# A minibinder against a CAP domain-containing protein

The starting design is a 70-residue minibinder that lays a helix and a small β-sheet against a CAP domain-containing protein from Mangrovimonas sp. Every structure and binding effect described here is computed, not measured.

Target sequence: MEIDLNILERNDWELSLKILGEINSYREQKNLTVLNKDTLFVSAYAPRHYDYMIENNVINHDFFFIRKQGLTNLGTKTVGEIIAYGYPNSSSIVSAWILSDSHRKIVEGDYTHFGIGIAKDHLNRNYYTLLFYKK

Starting design: MTELEKLAQELYEEAKKEYPSDNGLSAFHFDDELGKFFYSEEYEGEEYELELKNGEVTFKVKPSKVANLR

Folding the sequences together gives this model.
Amino acid sequence: MEIDLNILERNDWELSLKILGEINSYREQKNLTVLNKDTLFVSAYAPRHYDYMIENNVINHDFFFIRKQGLTNLGTKTVGEIIAYGYPNSSSIVSAWILSDSHRKIVEGDYTHFGIGIAKDHLNRNYYTLLFYKK
Amino acid sequence: MTELEKLAQELYEEAKKEYPSDNGLSAFHFDDELGKFFYSEEYEGEEYELELKNGEVTFKVKPSKVANLR
Repeated sequence: MEIDLNILERNDWELSLKILGEINSYREQKNLTVLNKDTLFVSAYAPRHYDYMIENNVINHDFFFIRKQGLTNLGTKTVGEIIAYGYPNSSSIVSAWILSDSHRKIVEGDYTHFGIGIAKDHLNRNYYTLLFYKK
Repeated sequence: MTELEKLAQELYEEAKKEYPSDNGLSAFHFDDELGKFFYSEEYEGEEYELELKNGEVTFKVKPSKVANLR
């Protein structure tokens, strides 16, 4: 799978790594396994989705099963995806995910790897695509 | 796509049409081994959850805990 370098360049790597670290700190606090950060395979899928959402001004899981199929080729049977928009920083979005019962179920889920793509739209608002999988 | 994946995609498309996101949060999960799918959306101050498990579809609505957090 090829990635448009312009789309990948938009990814906020510093915020991405901070969020992944905060989720793993939460998982440790709950006595859950720490997840492996995936900067290779998630970098193939999450940026394409934030580009789609920004370009179409939508928040959704369109094409989820295409992303799942790409990850399934690595041997995974389980994929979780969290989409978010308009949260300005790591603490605000991580707190919202944990407070929401449905999102918390994924954050606490039985996975092995995760990764996130984050890009801003024309109004400087963040679009998030967080992917979890079990290898 | 498996038959379960096709059904999950159809359920997602119908739910998205009825409860389009308006709070910037959405969750999606699929597990091939357990045959389980769920989709959650924030809409008009409510948290909507659609689940497919063991061939059964369930639908839940409850007040959002995050409606005004951004």

The binder's strand 1 pairs, backbone to backbone, with the target strand running from Lys77 to Tyr85. On one side of this pairing, binder helix 1 covers the target's His61, Asp62 and Phe65. On the other, the binder's remaining strands and tail meet the target's surface from Ala96 to Ile106.

Each variant makes one swap in the current lead, the best design so far, and is compared with it. A swap is carried forward only if it improves on that lead.

## The rim near target Phe65 and Lys68

The first variant is Asp32Gln, in the loop after binder strand 1. Asp32 forms a salt bridge with target Lys68, and both packs against and shares a backbone hydrogen bond with target Lys77. The swap is predicted to be neutral. Glutamine gives up the salt bridge but keeps the Lys77 contacts, suggesting that this ion pair adds little, as is common where water competes for the charges.

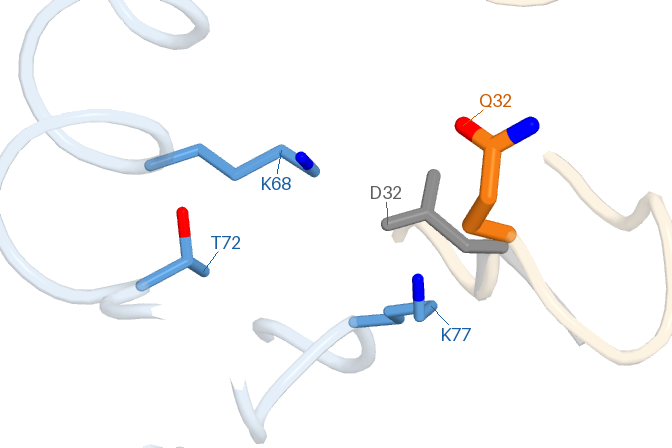
Asp32Gln beside target Lys68, Thr72 and Lys77, with the old side chain in gray, the new one in orange and target residues in blue. In every panel, a dashed line is a polar contact in that particular model; the text goes by what most predictions agree on, which may be fewer bonds.

In binder helix 1, Gln9Ile replaces a side chain that rests on target Phe65. It is predicted to be tolerated, with no gain, so the starting design remains the lead. Isoleucine touches the same ring, while binder Met1 loses contact with it. Extra hydrophobicity here seems to bring no net benefit.

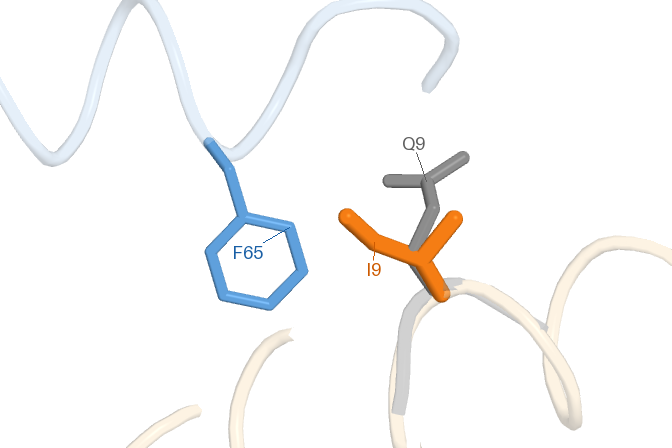
Gln9Ile with target Phe65.

## Along the paired strands

Binder Ser26, in strand 1, hydrogen-bonds to target His61 through both side chain and backbone, and its backbone also bonds to target Ile83 and His103. Ser26Glu is predicted to be deleterious. Glutamate still lies against His61 but no longer hydrogen-bonds to it. The likely reason is that a short hydroxyl fits this spot in a way that a long, charged side chain cannot.

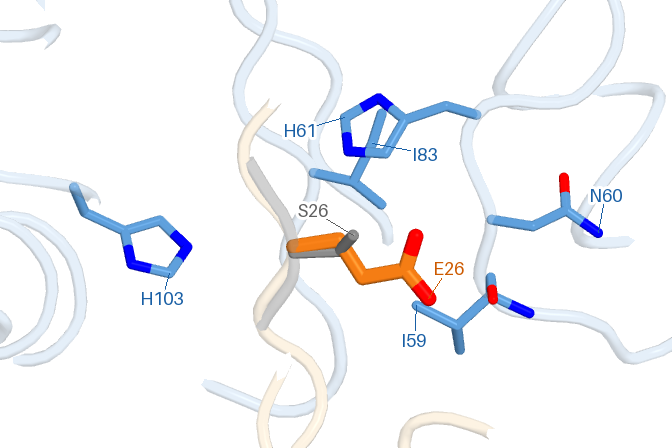
Ser26Glu among target Ile59, Asn60, His61, Ile83 and His103.

Further along the strand, His29Ser shortens a binder residue that packs against and hydrogen-bonds to target Tyr111. The result is a predicted gain, and this variant becomes the current lead. Serine only grazes target Phe64, Val79, Gly80, Ile106 and Tyr111, so its own contacts do not explain the improvement. Histidine may have been crowded, and its removal may let the sheet settle: binder Glu49 now packs on target Ser102, and like charges near target Asp101 and Arg104 move apart.

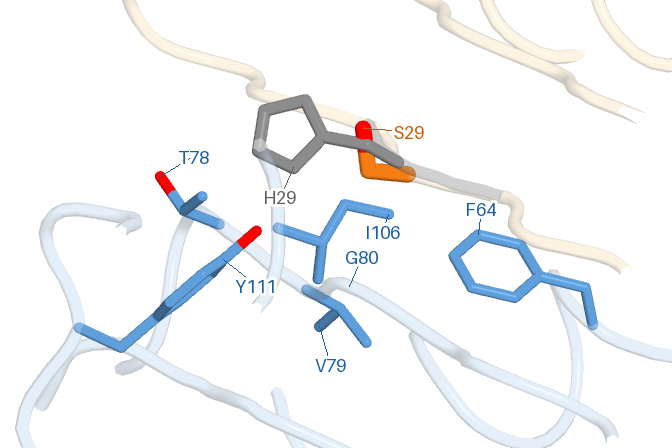
His29Ser with target Phe64, Thr78, Val79, Gly80, Ile106 and Tyr111.

Gly24Ile adds a side chain to the binder loop entering strand 1, where glycine makes a backbone hydrogen bond with target Tyr85. A large predicted loss follows. Isoleucine keeps that bond and reaches target Ile59, but binder Arg70 loses its hold on target Tyr85, Gly86 and Tyr87. Glycine can adopt backbone angles that a β-branched residue resists, so the swap probably strains the loop and displaces the tail.

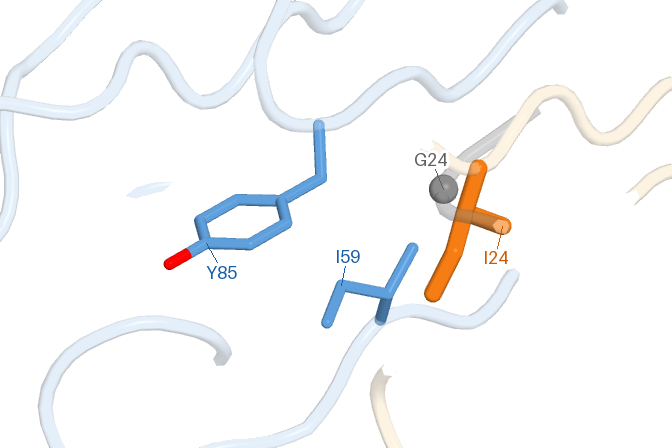
Gly24Ile with target Ile59 and Tyr85.

Ser26Lys puts a positive charge in place of the binder serine that hydrogen-bonds to target His61. It is predicted to be strongly damaging. Lysine stretches across target Ile59, Asn60 and His61 without replacing that bond, and binder Arg70 lets go of target Tyr85 and Gly86. Since long side chains of either charge do worse than serine, size and hydrogen-bond geometry probably matter more than the sign of the charge.

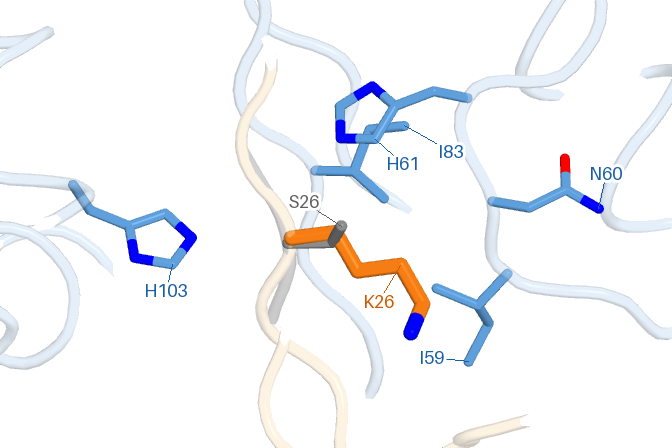
Ser26Lys among target Ile59, Asn60, His61, Ile83 and His103.

## Around target Ser102 and Ile59

In binder strand 3, Glu47Lys reverses the charge of a residue that hydrogen-bonds to both the backbone and the side chain of target Ser102. This swap is predicted to be deleterious. Lysine forms a salt bridge with target Asp101, but the Ser102 hydrogen bonds go, as do the salt bridges from binder Glu49 to target Lys105 and from binder Lys65 to Asp101. The new ion pair apparently cannot pay for the network it disrupts.

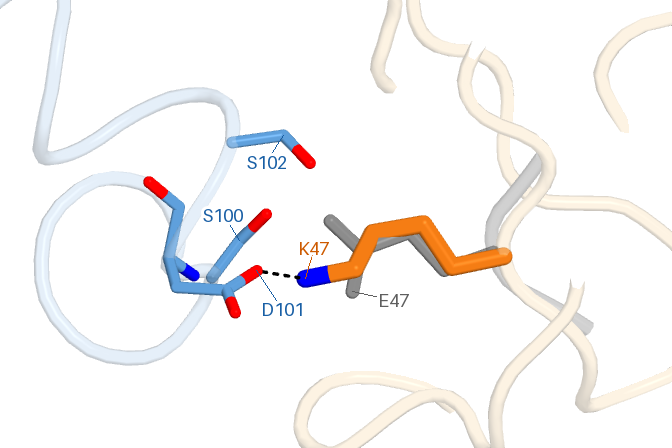
Glu47Lys with target Ser100, Asp101 and Ser102.

Binder Ser21 lies in the loop after helix 1 and touches target Ile59. The Ser21Lys variant gives a predicted loss. Lysine also packs on Ile59, and the contacts show no clear cause. One possibility is that a charge is unwelcome beside this nonpolar side chain.

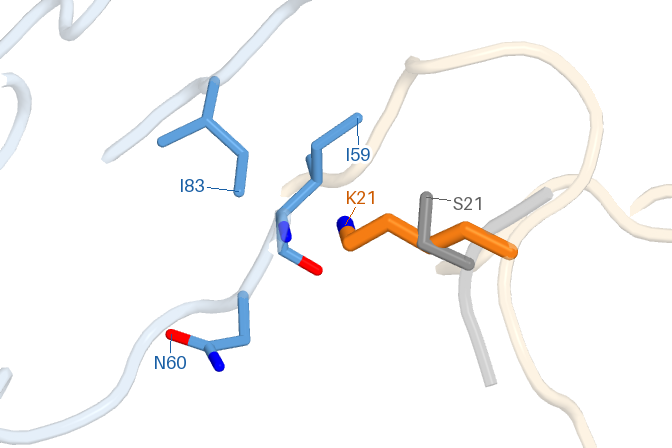
Ser21Lys near target Ile59, Asn60 and Ile83.

Ser21Met replaces the same serine, next to target Ile59, with a long but uncharged residue. The predicted effect is neutral, and serine stays. Methionine packs on both Ile59 and target Ile83. There seems to be room for length, which points to charge as lysine's problem, although the added packing earns nothing.

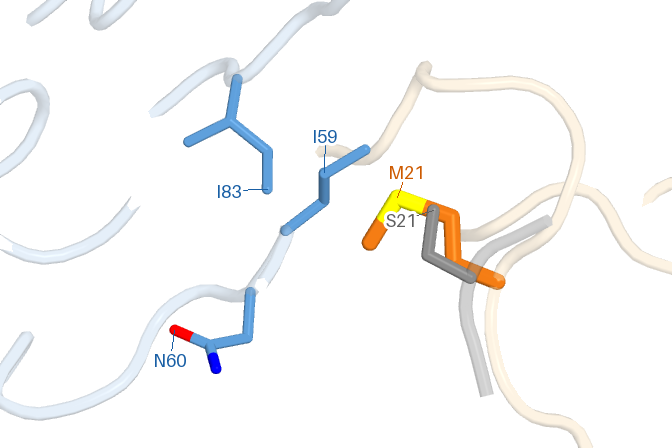
Ser21Met near target Ile59, Asn60 and Ile83.

## Target His61 and the middle of the sheet

Tyr12Lys changes a residue of binder helix 1 that packs on target His61 and hydrogen-bonds to the backbones of His61 and Asp62 and to the Asp62 side chain. The predicted loss is large. The model no longer places the binder with confidence, so no new contacts can be described. Tyrosine's rigid ring and well-placed hydroxyl probably anchor the helix, a job that a flexible lysine cannot take over even with an acid nearby.

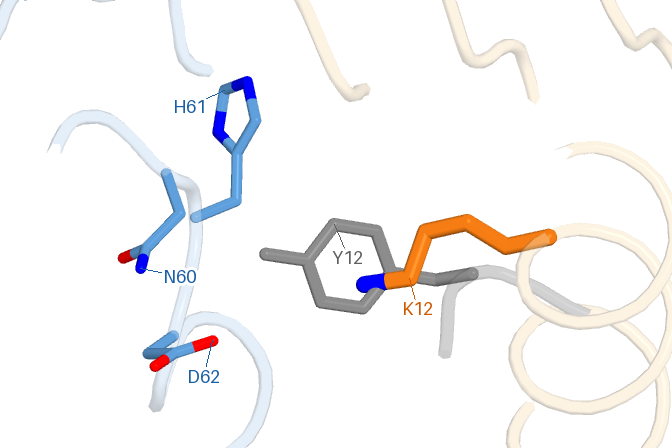
Tyr12Lys with target Asn60, His61 and Asp62.

Back in binder strand 1, Ser29Gly removes the small side chain that lightly brushes target Phe64, Val79, Gly80, Ile106 and Tyr111. It is predicted to be damaging. Glycine only skims Val79 and Gly80, and binder Glu49 no longer packs on target Ser102. With serine ahead of both histidine and glycine, the position seems to suit a small side chain, while having none may leave a gap or loosen the strand.

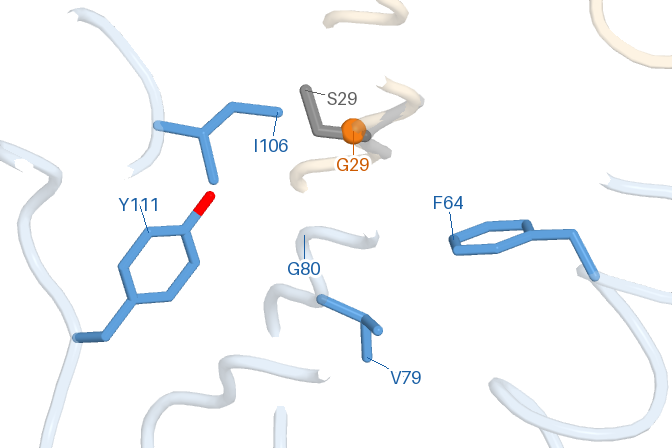
Ser29Gly with target Phe64, Val79, Gly80, Ile106 and Tyr111.

From binder strand 2, Tyr39 also packs against target His61. Swapping it for arginine, Tyr39Arg, brings a predicted loss. Arginine finds no stable contact with the target. An aromatic ring is probably the better partner for the histidine, and it may also support the binder's own fold.

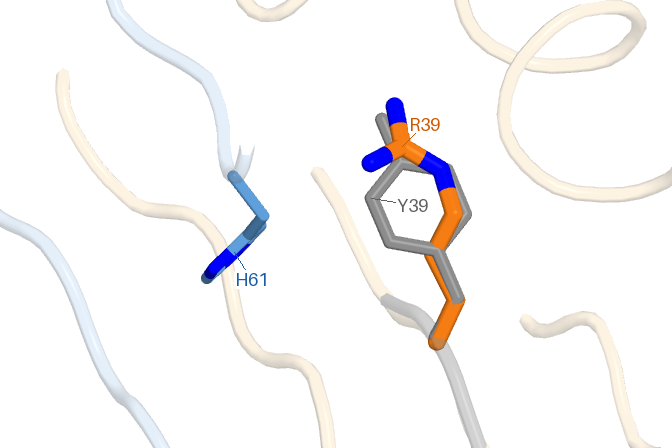
Tyr39Arg with target His61.

## Facing target Lys105 and Lys68

Glu49Thr alters a residue in binder strand 3 that forms a salt bridge with target Lys105 and hydrogen-bonds to and packs on target Ser102. The swap is predicted to be tolerated, leaving the lead unchanged. Threonine loses the salt bridge and hardly reaches Ser102. As at binder position 32, an ion pair appears dispensable when removed alone.

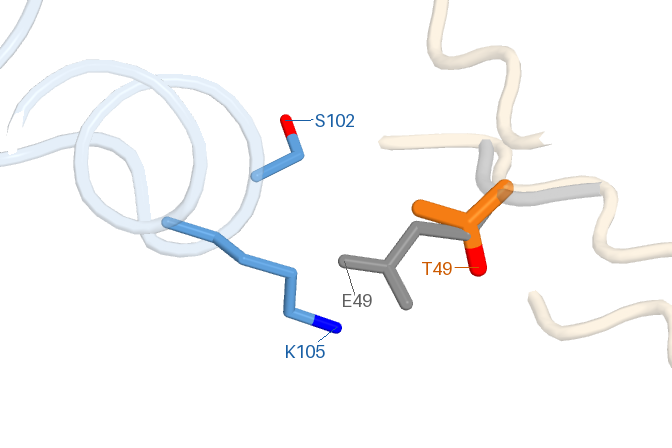
Glu49Thr with target Ser102 and Lys105.

Near the start of binder helix 1, Glu5 packs on target Phe65 and forms a salt bridge with target Lys68. Glu5Phe is predicted to be strongly deleterious. Phenylalanine packs on both residues but cannot pair with the charge, and the neighbors rearrange: binder Tyr12 and Phe37 gain contact with Phe65 while Met1 loses it. This salt bridge may matter more than the others, or the bulky ring may shift the helix. The variant cannot separate these explanations.

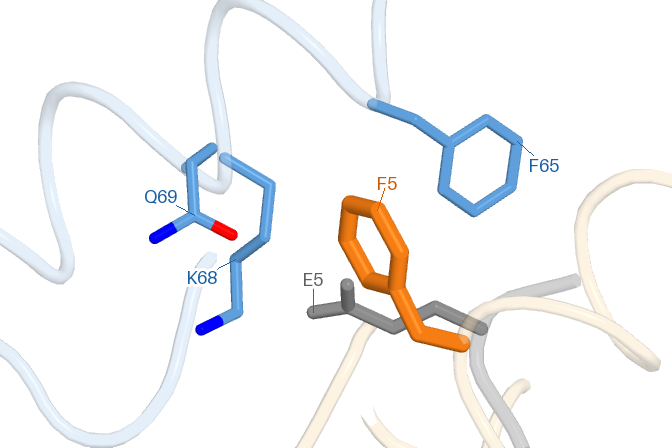
Glu5Phe with target Phe65, Lys68 and Gln69.

## Nonpolar side chains of the sheet

Leu25Gln makes a polar residue of the leucine that opens binder strand 1, nestled among target Ala84, Tyr87, Trp97 and His103. The outcome is a predicted loss. Glutamine keeps Ala84 and His103 and hydrogen-bonds to Trp97, but no longer packs on Tyr87 or Trp97. In this largely nonpolar pocket, the new bond probably does not repay the lost packing and the cost of stripping water from an amide.

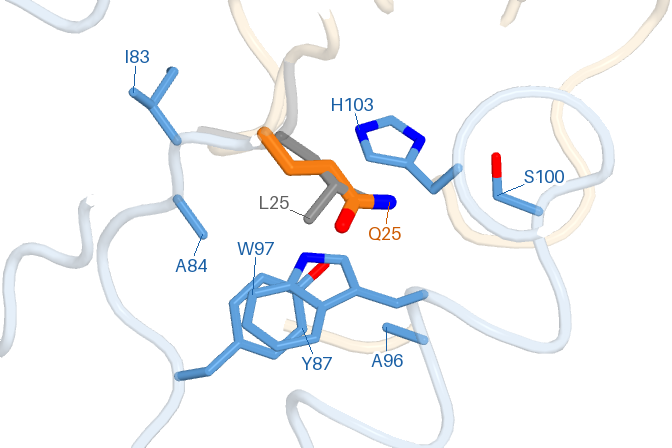
Leu25Gln among target Ile83, Ala84, Tyr87, Ala96, Trp97, Ser100 and His103.

Phe28Val shrinks a residue in binder strand 1 that packs on target His61, Phe64 and Phe65 and shares a backbone hydrogen bond with target Glu81. It is predicted to be advantageous and joins Ser29 in the current lead. Valine keeps His61, Phe64 and the backbone bond, and now packs on Glu81. It gives up Phe65, which binder Phe37 picks up, while binder Tyr12 settles against target Asp62. Valine suits β-strands, and its smaller size may let the surrounding residues fit more closely.

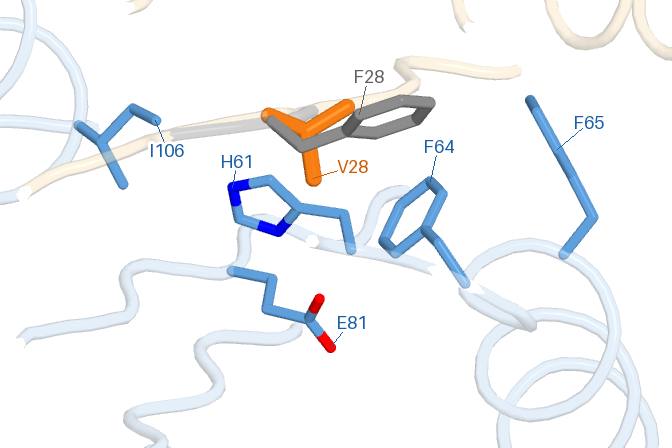
Phe28Val with target His61, Phe64, Phe65, Glu81 and Ile106.

In binder strand 2, Phe38Met replaces a ring that lies on target Ser102 and Ile106. The swap is predicted to be neutral and is not kept. Methionine loses Ser102 but holds Ile106, which binder Ser29 now packs on too. Nonpolar cover for Ile106 seems sufficient, whether aromatic or not.

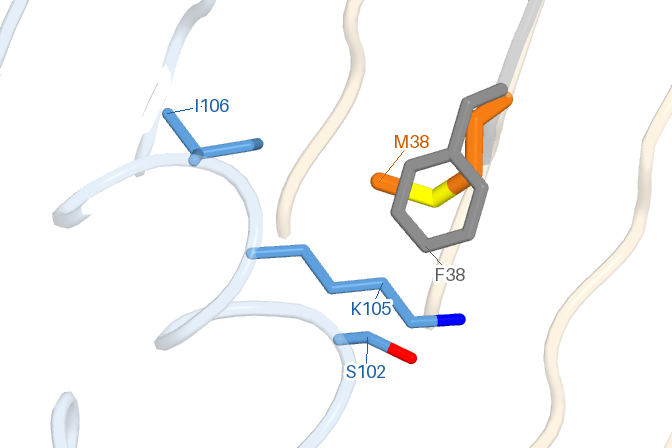
Phe38Met with target Ser102, Lys105 and Ile106.

## The whole interface

The best design overall carries His29Ser and Phe28Val. Together they give a large predicted gain over the starting design, with a confidently modelled interface.

Final design: MTELEKLAQELYEEAKKEYPSDNGLSAVSFDDELGKFFYSEEYEGEEYELELKNGEVTFKVKPSKVANLR

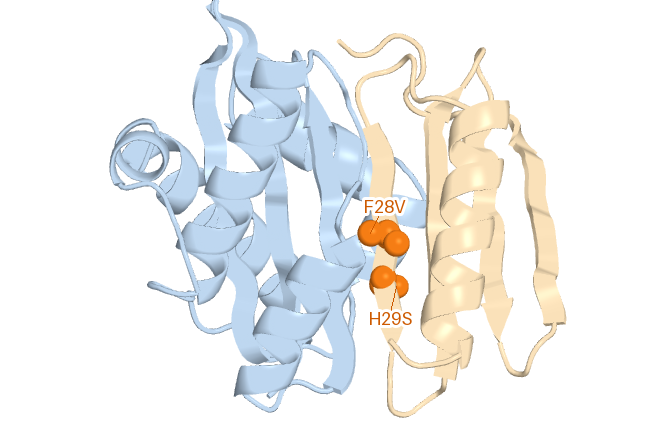
The final complex, with the target in pale blue, the binder in pale orange and the side chains that differ from the start as orange spheres.

The predictions favor a binder that pairs its edge strand with the target's Lys77 to Tyr85 and keeps much of that edge compact. This means glycine at binder position 24, serine at 26 and 29, and valine at 28, with a nonpolar Leu25 filling the pocket by target Tyr87 and Trp97. Around target His61 they favor the rings of binder Tyr12 and Tyr39, together with the hydroxyls of Tyr12 and Ser26. They also favor keeping binder Glu47 on target Ser102 and binder Glu5 beside target Lys68.

Binder positions 9, 32, 38 and 49 look more forgiving, and 21 accepts methionine. The changes to avoid, by these predictions, are bulk at binder positions 5, 24 and 26, glycine at 29, a polar amide at 25, and positive charge at 12, 21, 39 or 47. On this target, modelled binding seems to depend more on a close fit along the paired strands than on adding contacts.